Practice Problems: A Nanobody on a MarR Family Protein

How does a small antibody domain hold a surface where greasy leucines sit among charged side chains? Oily groups want to be buried together, while charged groups want water or a partner of opposite sign. The target is a MarR family protein from Palleronia, and the binder is a nanobody of 116 residues.

Target sequence: MTDTAGLAELAELRVALHEMEGSLGLHDMTRNERDVLCAFQYAGAEKGPVSSEAAKSSDLLSSVSHATFHRSLRSLLEKGYVQLAPDHRAKHYVIPSEASPCAR
Starting nanobody: EVQLQASGGGLVQAGGSLRLSCAASRSLSDFIVTGWYRQAPGKQRELVASIANSGSIHYPDSVKGRFAISRDNAENTVYLQMNSLKPEDTAVYYCNTIDDDLESFWGQGTQVTVSS

Predicted complex (target, then binder):
Amino acid sequence: MTDTAGLAELAELRVALHEMEGSLGLHDMTRNERDVLCAFQYAGAEKGPVSSEAAKSSDLLSSVSHATFHRSLRSLLEKGYVQLAPDHRAKHYVIPSEASPCAR
Amino acid sequence: EVQLQASGGGLVQAGGSLRLSCAASRSLSDFIVTGWYRQAPGKQRELVASIANSGSIHYPDSVKGRFAISRDNAENTVYLQMNSLKPEDTAVYYCNTIDDDLESFWGQGTQVTVSS
Repeated sequence: MTDTAGLAELAELRVALHEMEGSLGLHDMTRNERDVLCAFQYAGAEKGPVSSEAAKSSDLLSSVSHATFHRSLRSLLEKGYVQLAPDHRAKHYVIPSEASPCAR
Repeated sequence: EVQLQASGGGLVQAGGSLRLSCAASRSLSDFIVTGWYRQAPGKQRELVASIANSGSIHYPDSVKGRFAISRDNAENTVYLQMNSLKPEDTAVYYCNTIDDDLESFWGQGTQVTVSS
């Protein structure tokens, strides 16, 4: 069983996460959009192209429907958080090094 | 199935201006994002402007304030106005669009050369 120290640590992590999302300027996103962005980042989208299939297979998205994933990815593209990979590969995306619209 | 025709490139002196056009074979309302990319010799292709169906526009810092993207829905054409051009803007410029199904389409490149 998780003791009270474990719950306290979880609560601290959730507060830290909320503060980090604010400092990164991600409050204009839905939770699903943030999770999809994180799935791309974790799959290496800052280092090179990541396919939508690879991102969708992330454990972060295990409860996210294909339709919700698609809608969230569309929104991220419209907002500029992800971009189509420049090397002509279909359905591969990158997170640009200047990814945050707040840093514009 | 979607055809994009990019035009308007050419040779220009530093400080000059050019306007690129990207004519689409279908209504621009069919696309969620349309953008201009450029690729200089030996470099990776990079985004220089995008316009979403919502009207949202994005530029990287390297061109912000000098380039302006716009669209004309009646002509199914997206424009890139490039002002205060620098030799480092020399590249092949490509237009790209993404439809509702997230399928992407690329136009042929148009060469822009900025002499010092």

Residues are counted straight along each chain, not by an antibody scheme. On the target, a helical stretch offers H70, L73, R74, L77, E78 and K79. Nearby loops add G80, Q83, L84, P86, K91, Y93 and E98. The binder's loops are CDR1, CDR2 and CDR3.

Both the structures and the binding verdicts below are computed: each verdict reflects how good the modelled interface looks, and nothing has been measured. Each mutant is compared with the parent, the best design so far. Try answering each problem before reading its solution.

1. Problem: Residue 52 lies in the binder's CDR2. I would appreciate it if you could let me know whether the A52P substitution tends to improve or spoil binding to the target.
Solution: It is predicted to do neither, so the parent stays. A52 packs against the target's E78, and P52 does the same. Both side chains are small and nonpolar, which probably explains why the exchange matters so little.

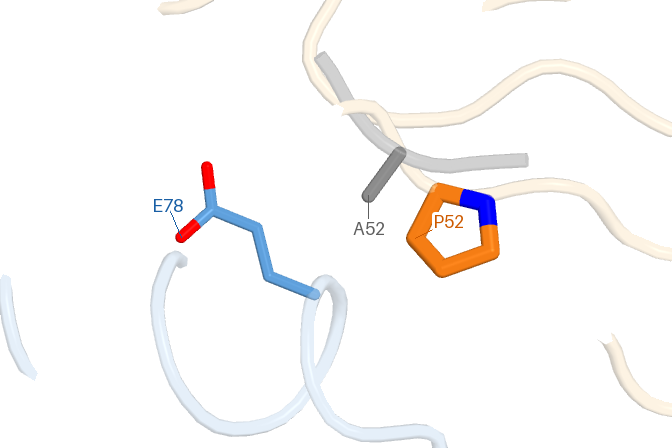
Close-up of A52P near target residue E78, with the old side chain in gray, the new one in orange and the target in blue. Each close-up shows one of several predicted models, with close polar atoms joined by dashes; the text goes by what most predictions agree on, which may be fewer bonds.

2. Problem: Residue 102 lies in CDR3. True or false: L102F would boost the binder's affinity for the target.
Solution: True; predicted affinity goes up, and L102F becomes the new parent. L102 packs on the target's H70, L73 and R74. F102 keeps all three and adds L77, which the binder's I98 now reaches too. The larger, aromatic side chain likely covers more of this mostly greasy patch.

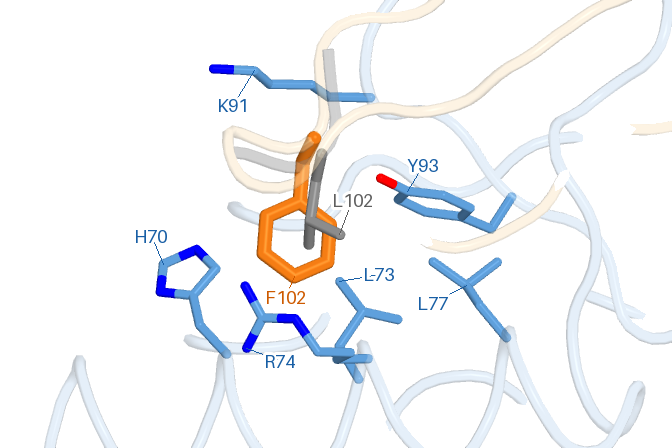
Close-up of L102F with target residues H70, L73, R74, L77, K91 and Y93.

3. Problem: Return to CDR2. Following A52R, how does the binder compare with the parent in its binding to the target?
Solution: It is predicted to bind far worse, and the edit is dropped. A52 rests on the target's E78, but the model cannot place R52 with confidence. Opposite charge should draw arginine towards E78, so size is the likelier obstacle: a long side chain replaces a very small one.

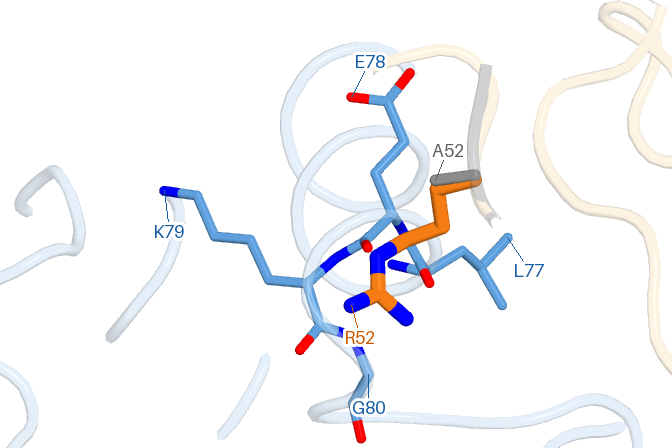
Close-up of A52R, laid onto the earlier design's pose, with target residues L77, E78, K79 and G80.

4. Problem: Residue 32 is in CDR1 and residue 101 in CDR3. How should the I32R + D101L mutant be ranked against the parent in binding the target?
Solution: Far below the parent, by prediction, so neither edit is kept. I32 packs on the target's R74, L77 and E78, while D101 only grazes K91. Neither new side chain has a trustworthy position. Arginine brings positive charge towards R74, a plausible source of repulsion, but the pair alone cannot divide the blame.

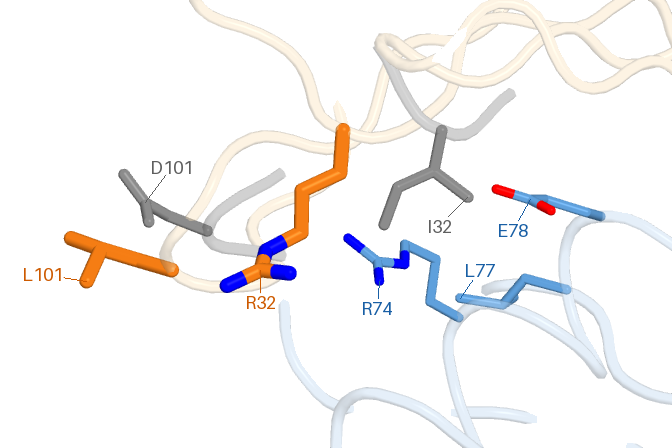
Close-up of I32R + D101L with target residues R74, L77 and E78.

5. Problem: Residue 56 is in CDR2. Does the S56Q substitution tend to improve or spoil binding to the target?
Solution: Seems to do neither in the prediction, and the parent stands. The side chain of S56 hydrogen-bonds to the backbone of the target's E78. Q56 gives up that bond and packs on K79 instead. One modest polar contact appears to stand in for another.

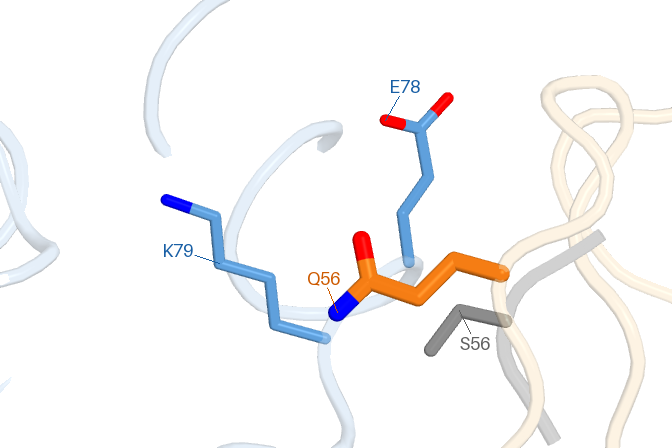
Close-up of S56Q with target residues E78 and K79.

6. Problem: Residue 100 is in CDR3. True or false: D100G would boost the binder's affinity for the target.
Solution: False; predicted affinity stays level, and the parent is unchanged. D100 forms a salt bridge with the target's R74, and its backbone also hydrogen-bonds to that residue. G100 has no side chain to offer and hardly meets R74. The loss looks serious on paper, yet the contacts do not explain why it costs so little.

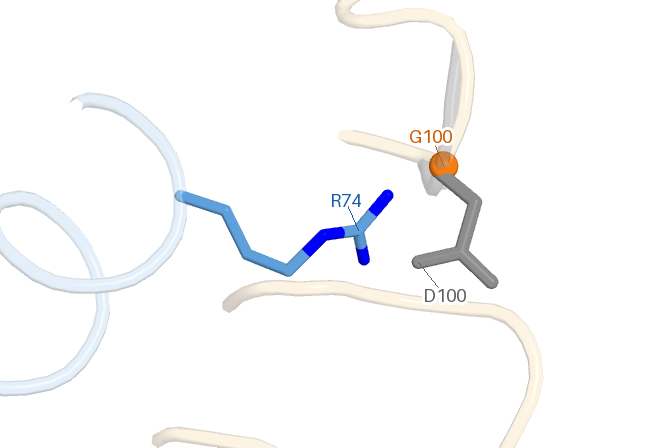
Close-up of D100G with target residue R74.

7. Problem: Residue 32 in CDR1 now receives a negative charge, alone this time. Following I32E, how does the binder compare with the parent in its binding to the target?
Solution: It is expected to bind far worse, so I32 remains. The isoleucine packs on the target's R74, L77 and E78; E32 has no reliable placement. R74 could in principle welcome a glutamate, but L77 offers it nothing and E78 carries the same charge, which may outweigh that attraction.

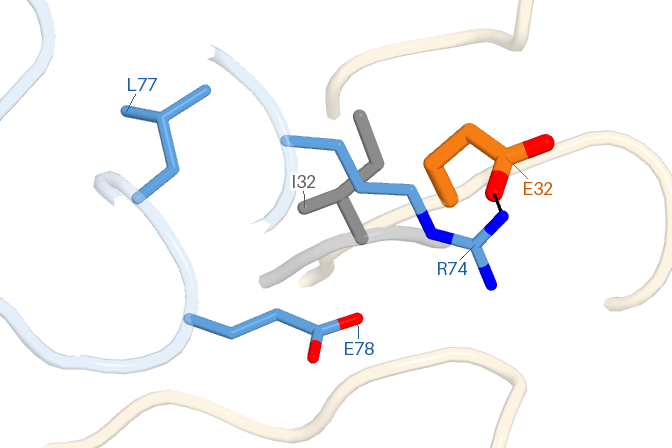
Close-up of I32E with target residues R74, L77 and E78.

8. Problem: Residue 101 in CDR3 is also edited alone. How should the D101A mutant be ranked against the parent in binding the target?
Solution: Level with the parent, according to the model, and the parent carries on. D101 lies at the fringe of the interface, just grazing the target's K91, and A101 does likewise. A charge with so little contact probably contributes little, so removing it changes little.

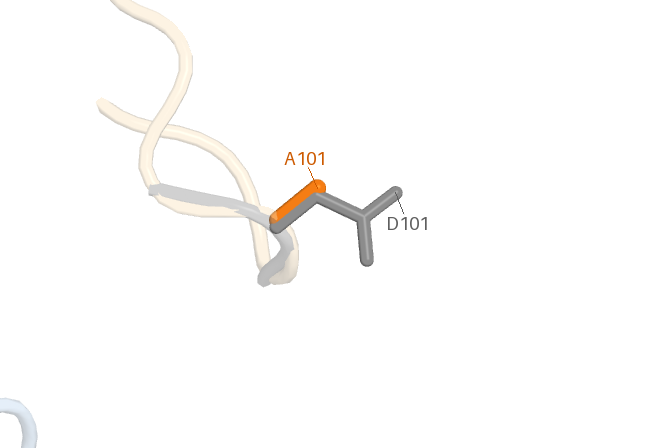
Close-up of D101A, where no target residue is close enough to be drawn.

9. Problem: Residue 104 is in CDR3. Does S104D tend to improve or spoil binding to the target?
Solution: Neither, as far as the prediction can tell; S104 stays in the parent. Serine packs on the target's L84, and so does aspartate. The added negative charge gains no recorded partner, which fits a result with no clear gain.

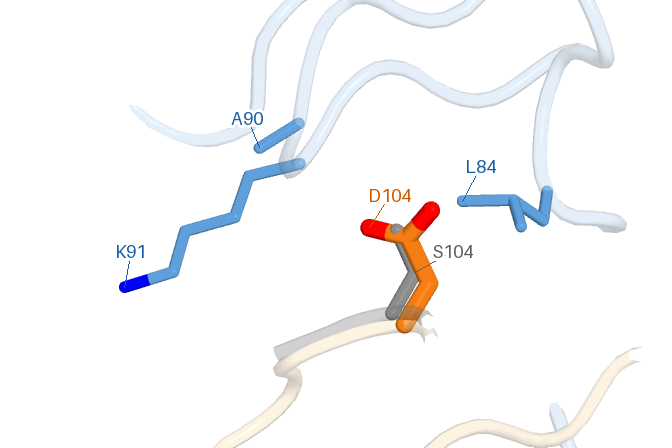
Close-up of S104D with target residues L84, A90 and K91.

10. Problem: Residue 102 is an aromatic phenylalanine in the current parent. True or false: F102H would boost the binder's affinity for the target.
Solution: False; predicted affinity goes down, and by a wide margin. The parent keeps F102, which packs on the target's H70, L73, R74 and L77. H102 cannot be placed with confidence. Histidine is also aromatic but much more polar, so it is probably a poor match for the two leucines.

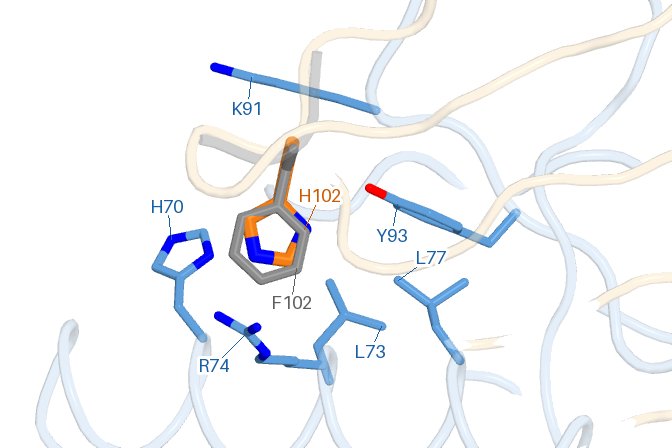
Close-up of F102H with target residues H70, L73, R74, L77, K91 and Y93.

11. Problem: Two neighbours in CDR3 change together. Following E103R + S104Y, how does the binder compare with the parent in its binding to the target?
Solution: It binds far worse in the prediction, and both edits are set aside. E103 forms a salt bridge with the target's K91, whereas R103 finds no steady contact. Y104 keeps L84 and gains A90, K91 and a hydrogen bond to Y93. Elsewhere, I32 loses L77. Reversed charge near K91 is a reasonable suspect, but the edits are not separated.

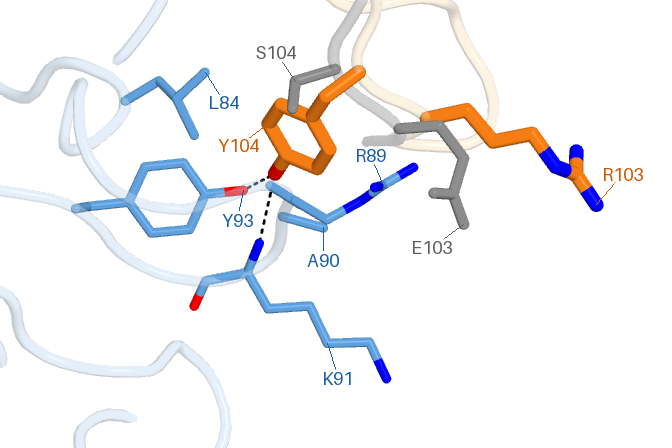
Close-up of E103R + S104Y with target residues L84, R89, A90, K91 and Y93.

12. Problem: One edit falls in CDR2 and the other in CDR3. How should the S56E + I98W mutant be ranked against the parent in binding the target?
Solution: Far below it, by prediction; the parent survives. S56 hydrogen-bonds to the backbone of the target's E78, and I98 packs on L77 and L84. Both replacements lack a dependable position. Glutamate's charge near E78 and tryptophan's bulk are each possible causes, and this mutant cannot choose between them.

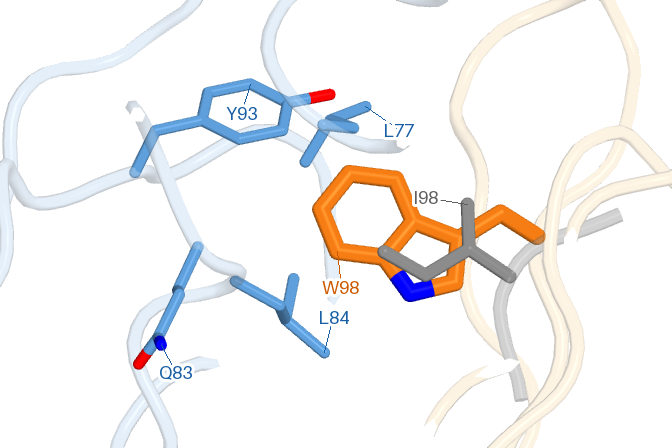
Close-up of I98W with target residues L77, Q83, L84 and Y93.

13. Problem: Residue 32 in CDR1 is tested with a smaller, partly polar side chain. Does I32T tend to improve or spoil binding to the target?
Solution: It tends to spoil it, the model suggests, so the parent keeps I32. T32 still packs on the target's R74 and E78 but loses L77. The salt bridge from the binder's D100 to R74 also disappears. Threonine is less greasy than isoleucine, a likely handicap beside a leucine.

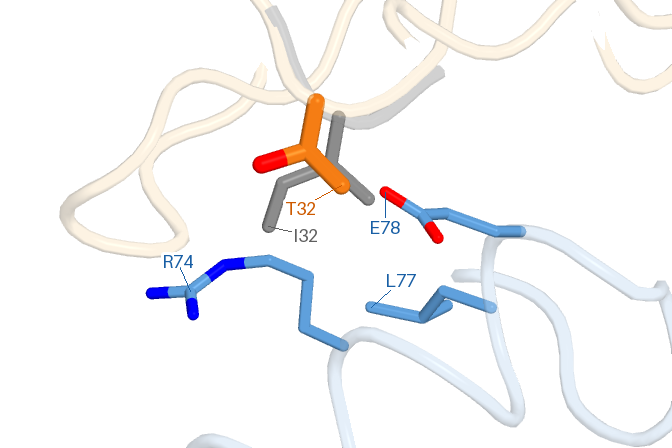
Close-up of I32T with target residues R74, L77 and E78.

14. Problem: The same position can be trimmed without adding polarity. True or false: I32A would boost the binder's affinity for the target.
Solution: False; predicted affinity goes down sharply, and the parent holds. Of isoleucine's contacts with R74, L77 and E78, A32 retains only R74. The neighbouring V33 picks up L77 and E78, while Y37 loses its hydrogen bond to the backbone of L84. Alanine is probably too small to fill isoleucine's place.

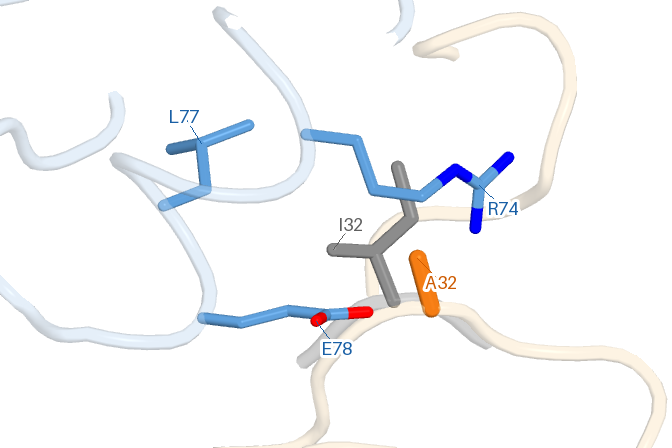
Close-up of I32A with target residues R74, L77 and E78.

15. Problem: Residue 103 in CDR3 now changes by itself. Following E103Y, how does the binder compare with the parent in its binding to the target?
Solution: It is predicted to bind worse, and E103 is retained. The glutamate's salt bridge with the target's K91 gives way to packing on A90 and K91. The binder's Y37 also loses its contact with P86. Perhaps the bulky ring fits less easily here than the acid.

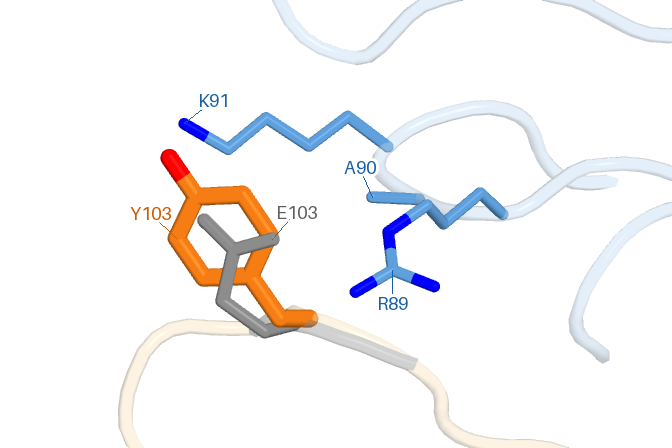
Close-up of E103Y with target residues R89, A90 and K91.

16. Problem: At position 102, one aromatic side chain can be exchanged for a larger one. How should the F102W mutant be ranked against the parent in binding the target?
Solution: Far below the parent in the prediction, so F102 stays. W102 touches the same target residues, H70, L73, R74 and L77. The backbone hydrogen bond from D100 to R74 is lost, but D100G lost it too without penalty. The contacts therefore leave the drop unexplained; tryptophan's extra size is one possibility.

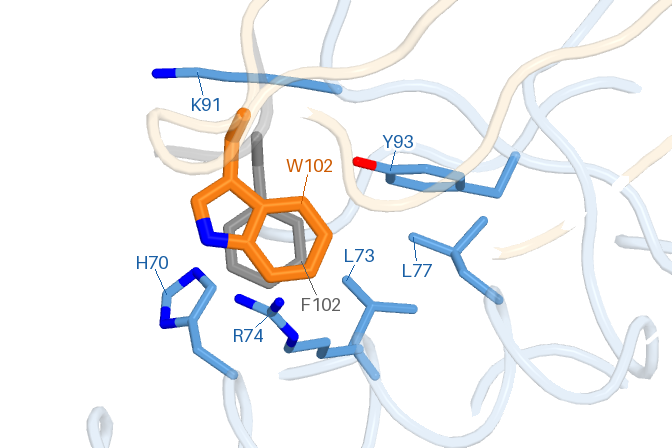
Close-up of F102W with target residues H70, L73, R74, L77, K91 and Y93.

17. Problem: Residue 58 follows CDR2's tip and residue 96 lies early in CDR3. Does H58N + N96L tend to improve or spoil binding to the target?
Solution: It tends to improve it, by prediction, and the double mutant becomes the new parent. H58 grazes the target's Q83 and E98; N58 grazes E78, K79 and G80. N96 barely meets L84, but L96 packs on it. I32 loses L77 along the way. Greasy contact between leucines is the likelier benefit, though the edits are never separated.

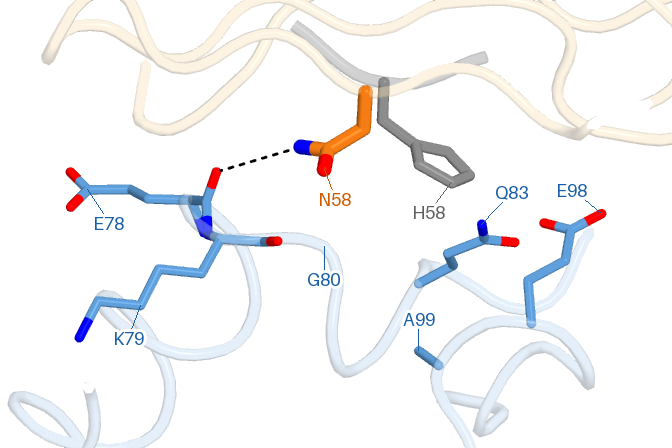
Close-up of H58N with target residues E78, K79, G80, Q83, E98 and A99.

18. Problem: The next pair joins CDR2 and CDR3. True or false: N53G + E103S would boost the binder's affinity for the target.
Solution: False; predicted affinity stays level, and the parent is unchanged. Position 53 has no steady target contact before or after. S103 gives up the salt bridge that E103 makes with K91 and gains nothing steady in return. That bridge may therefore be worth little overall, unless N53G offsets its loss.

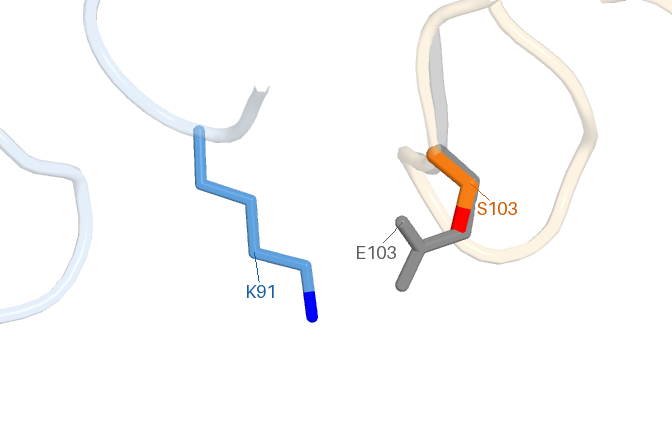
Close-up of E103S with target residue K91.

19. Problem: Two acids enter together, in CDR1 and CDR2. Following I32E + N58E, how does the binder compare with the parent in its binding to the target?
Solution: It binds far worse, the model predicts, and neither edit is kept. I32 packs on the target's R74, while N58 grazes E78, K79 and G80. Neither glutamate can be placed reliably. Repulsion from E78 may contribute, but I32E alone already fares badly in the earlier parent, so N58E's share is unknown.

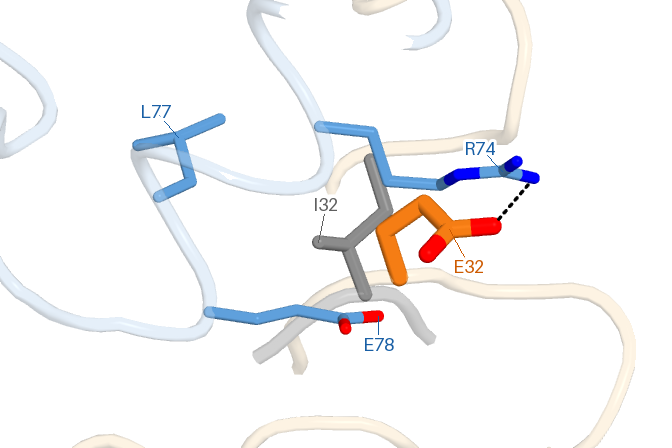
Close-up of I32E with target residues R74, L77 and E78.

The overall best is the parent left standing, carrying L102F, H58N and N96L. It is predicted to bind far better than the starting nanobody, with moderate confidence in its modelled interface.

Final nanobody: EVQLQASGGGLVQAGGSLRLSCAASRSLSDFIVTGWYRQAPGKQRELVASIANSGSINYPDSVKGRFAISRDNAENTVYLQMNSLKPEDTAVYYCLTIDDDFESFWGQGTQVTVSS

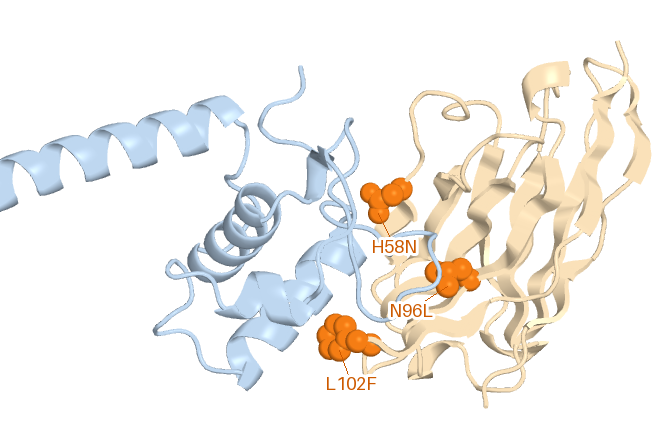
The whole final complex, with the target in pale blue, the binder in pale orange and the side chains that differ from the start as orange spheres.

What does this target want from a binder? The predictions favor a greasy centre. Position 102 carries much of it: phenylalanine beats leucine across H70, L73, R74 and L77, while histidine and tryptophan both fall far behind. Position 32 favors isoleucine; threonine, alanine and glutamate all lose ground, and arginine does so alongside D101L. Leucine at 96 looks helpful against L84, though it arrived with H58N. Isoleucine at 98 is worth keeping, since its one replacement, tryptophan, failed in company with S56E.

Around that centre, position 52 favors something small and nonpolar over E78, and long arginine is best avoided. Position 103 suits glutamate facing K91; serine seems tolerable, tyrosine is worse, and arginine is suspect but untested alone. Positions 56, 100, 101 and 104 accept at least one modest change, so they are gentler places to explore. Avoid putting charge at position 32, and do not assume that more contacts, or a bigger ring, will mean stronger predicted binding.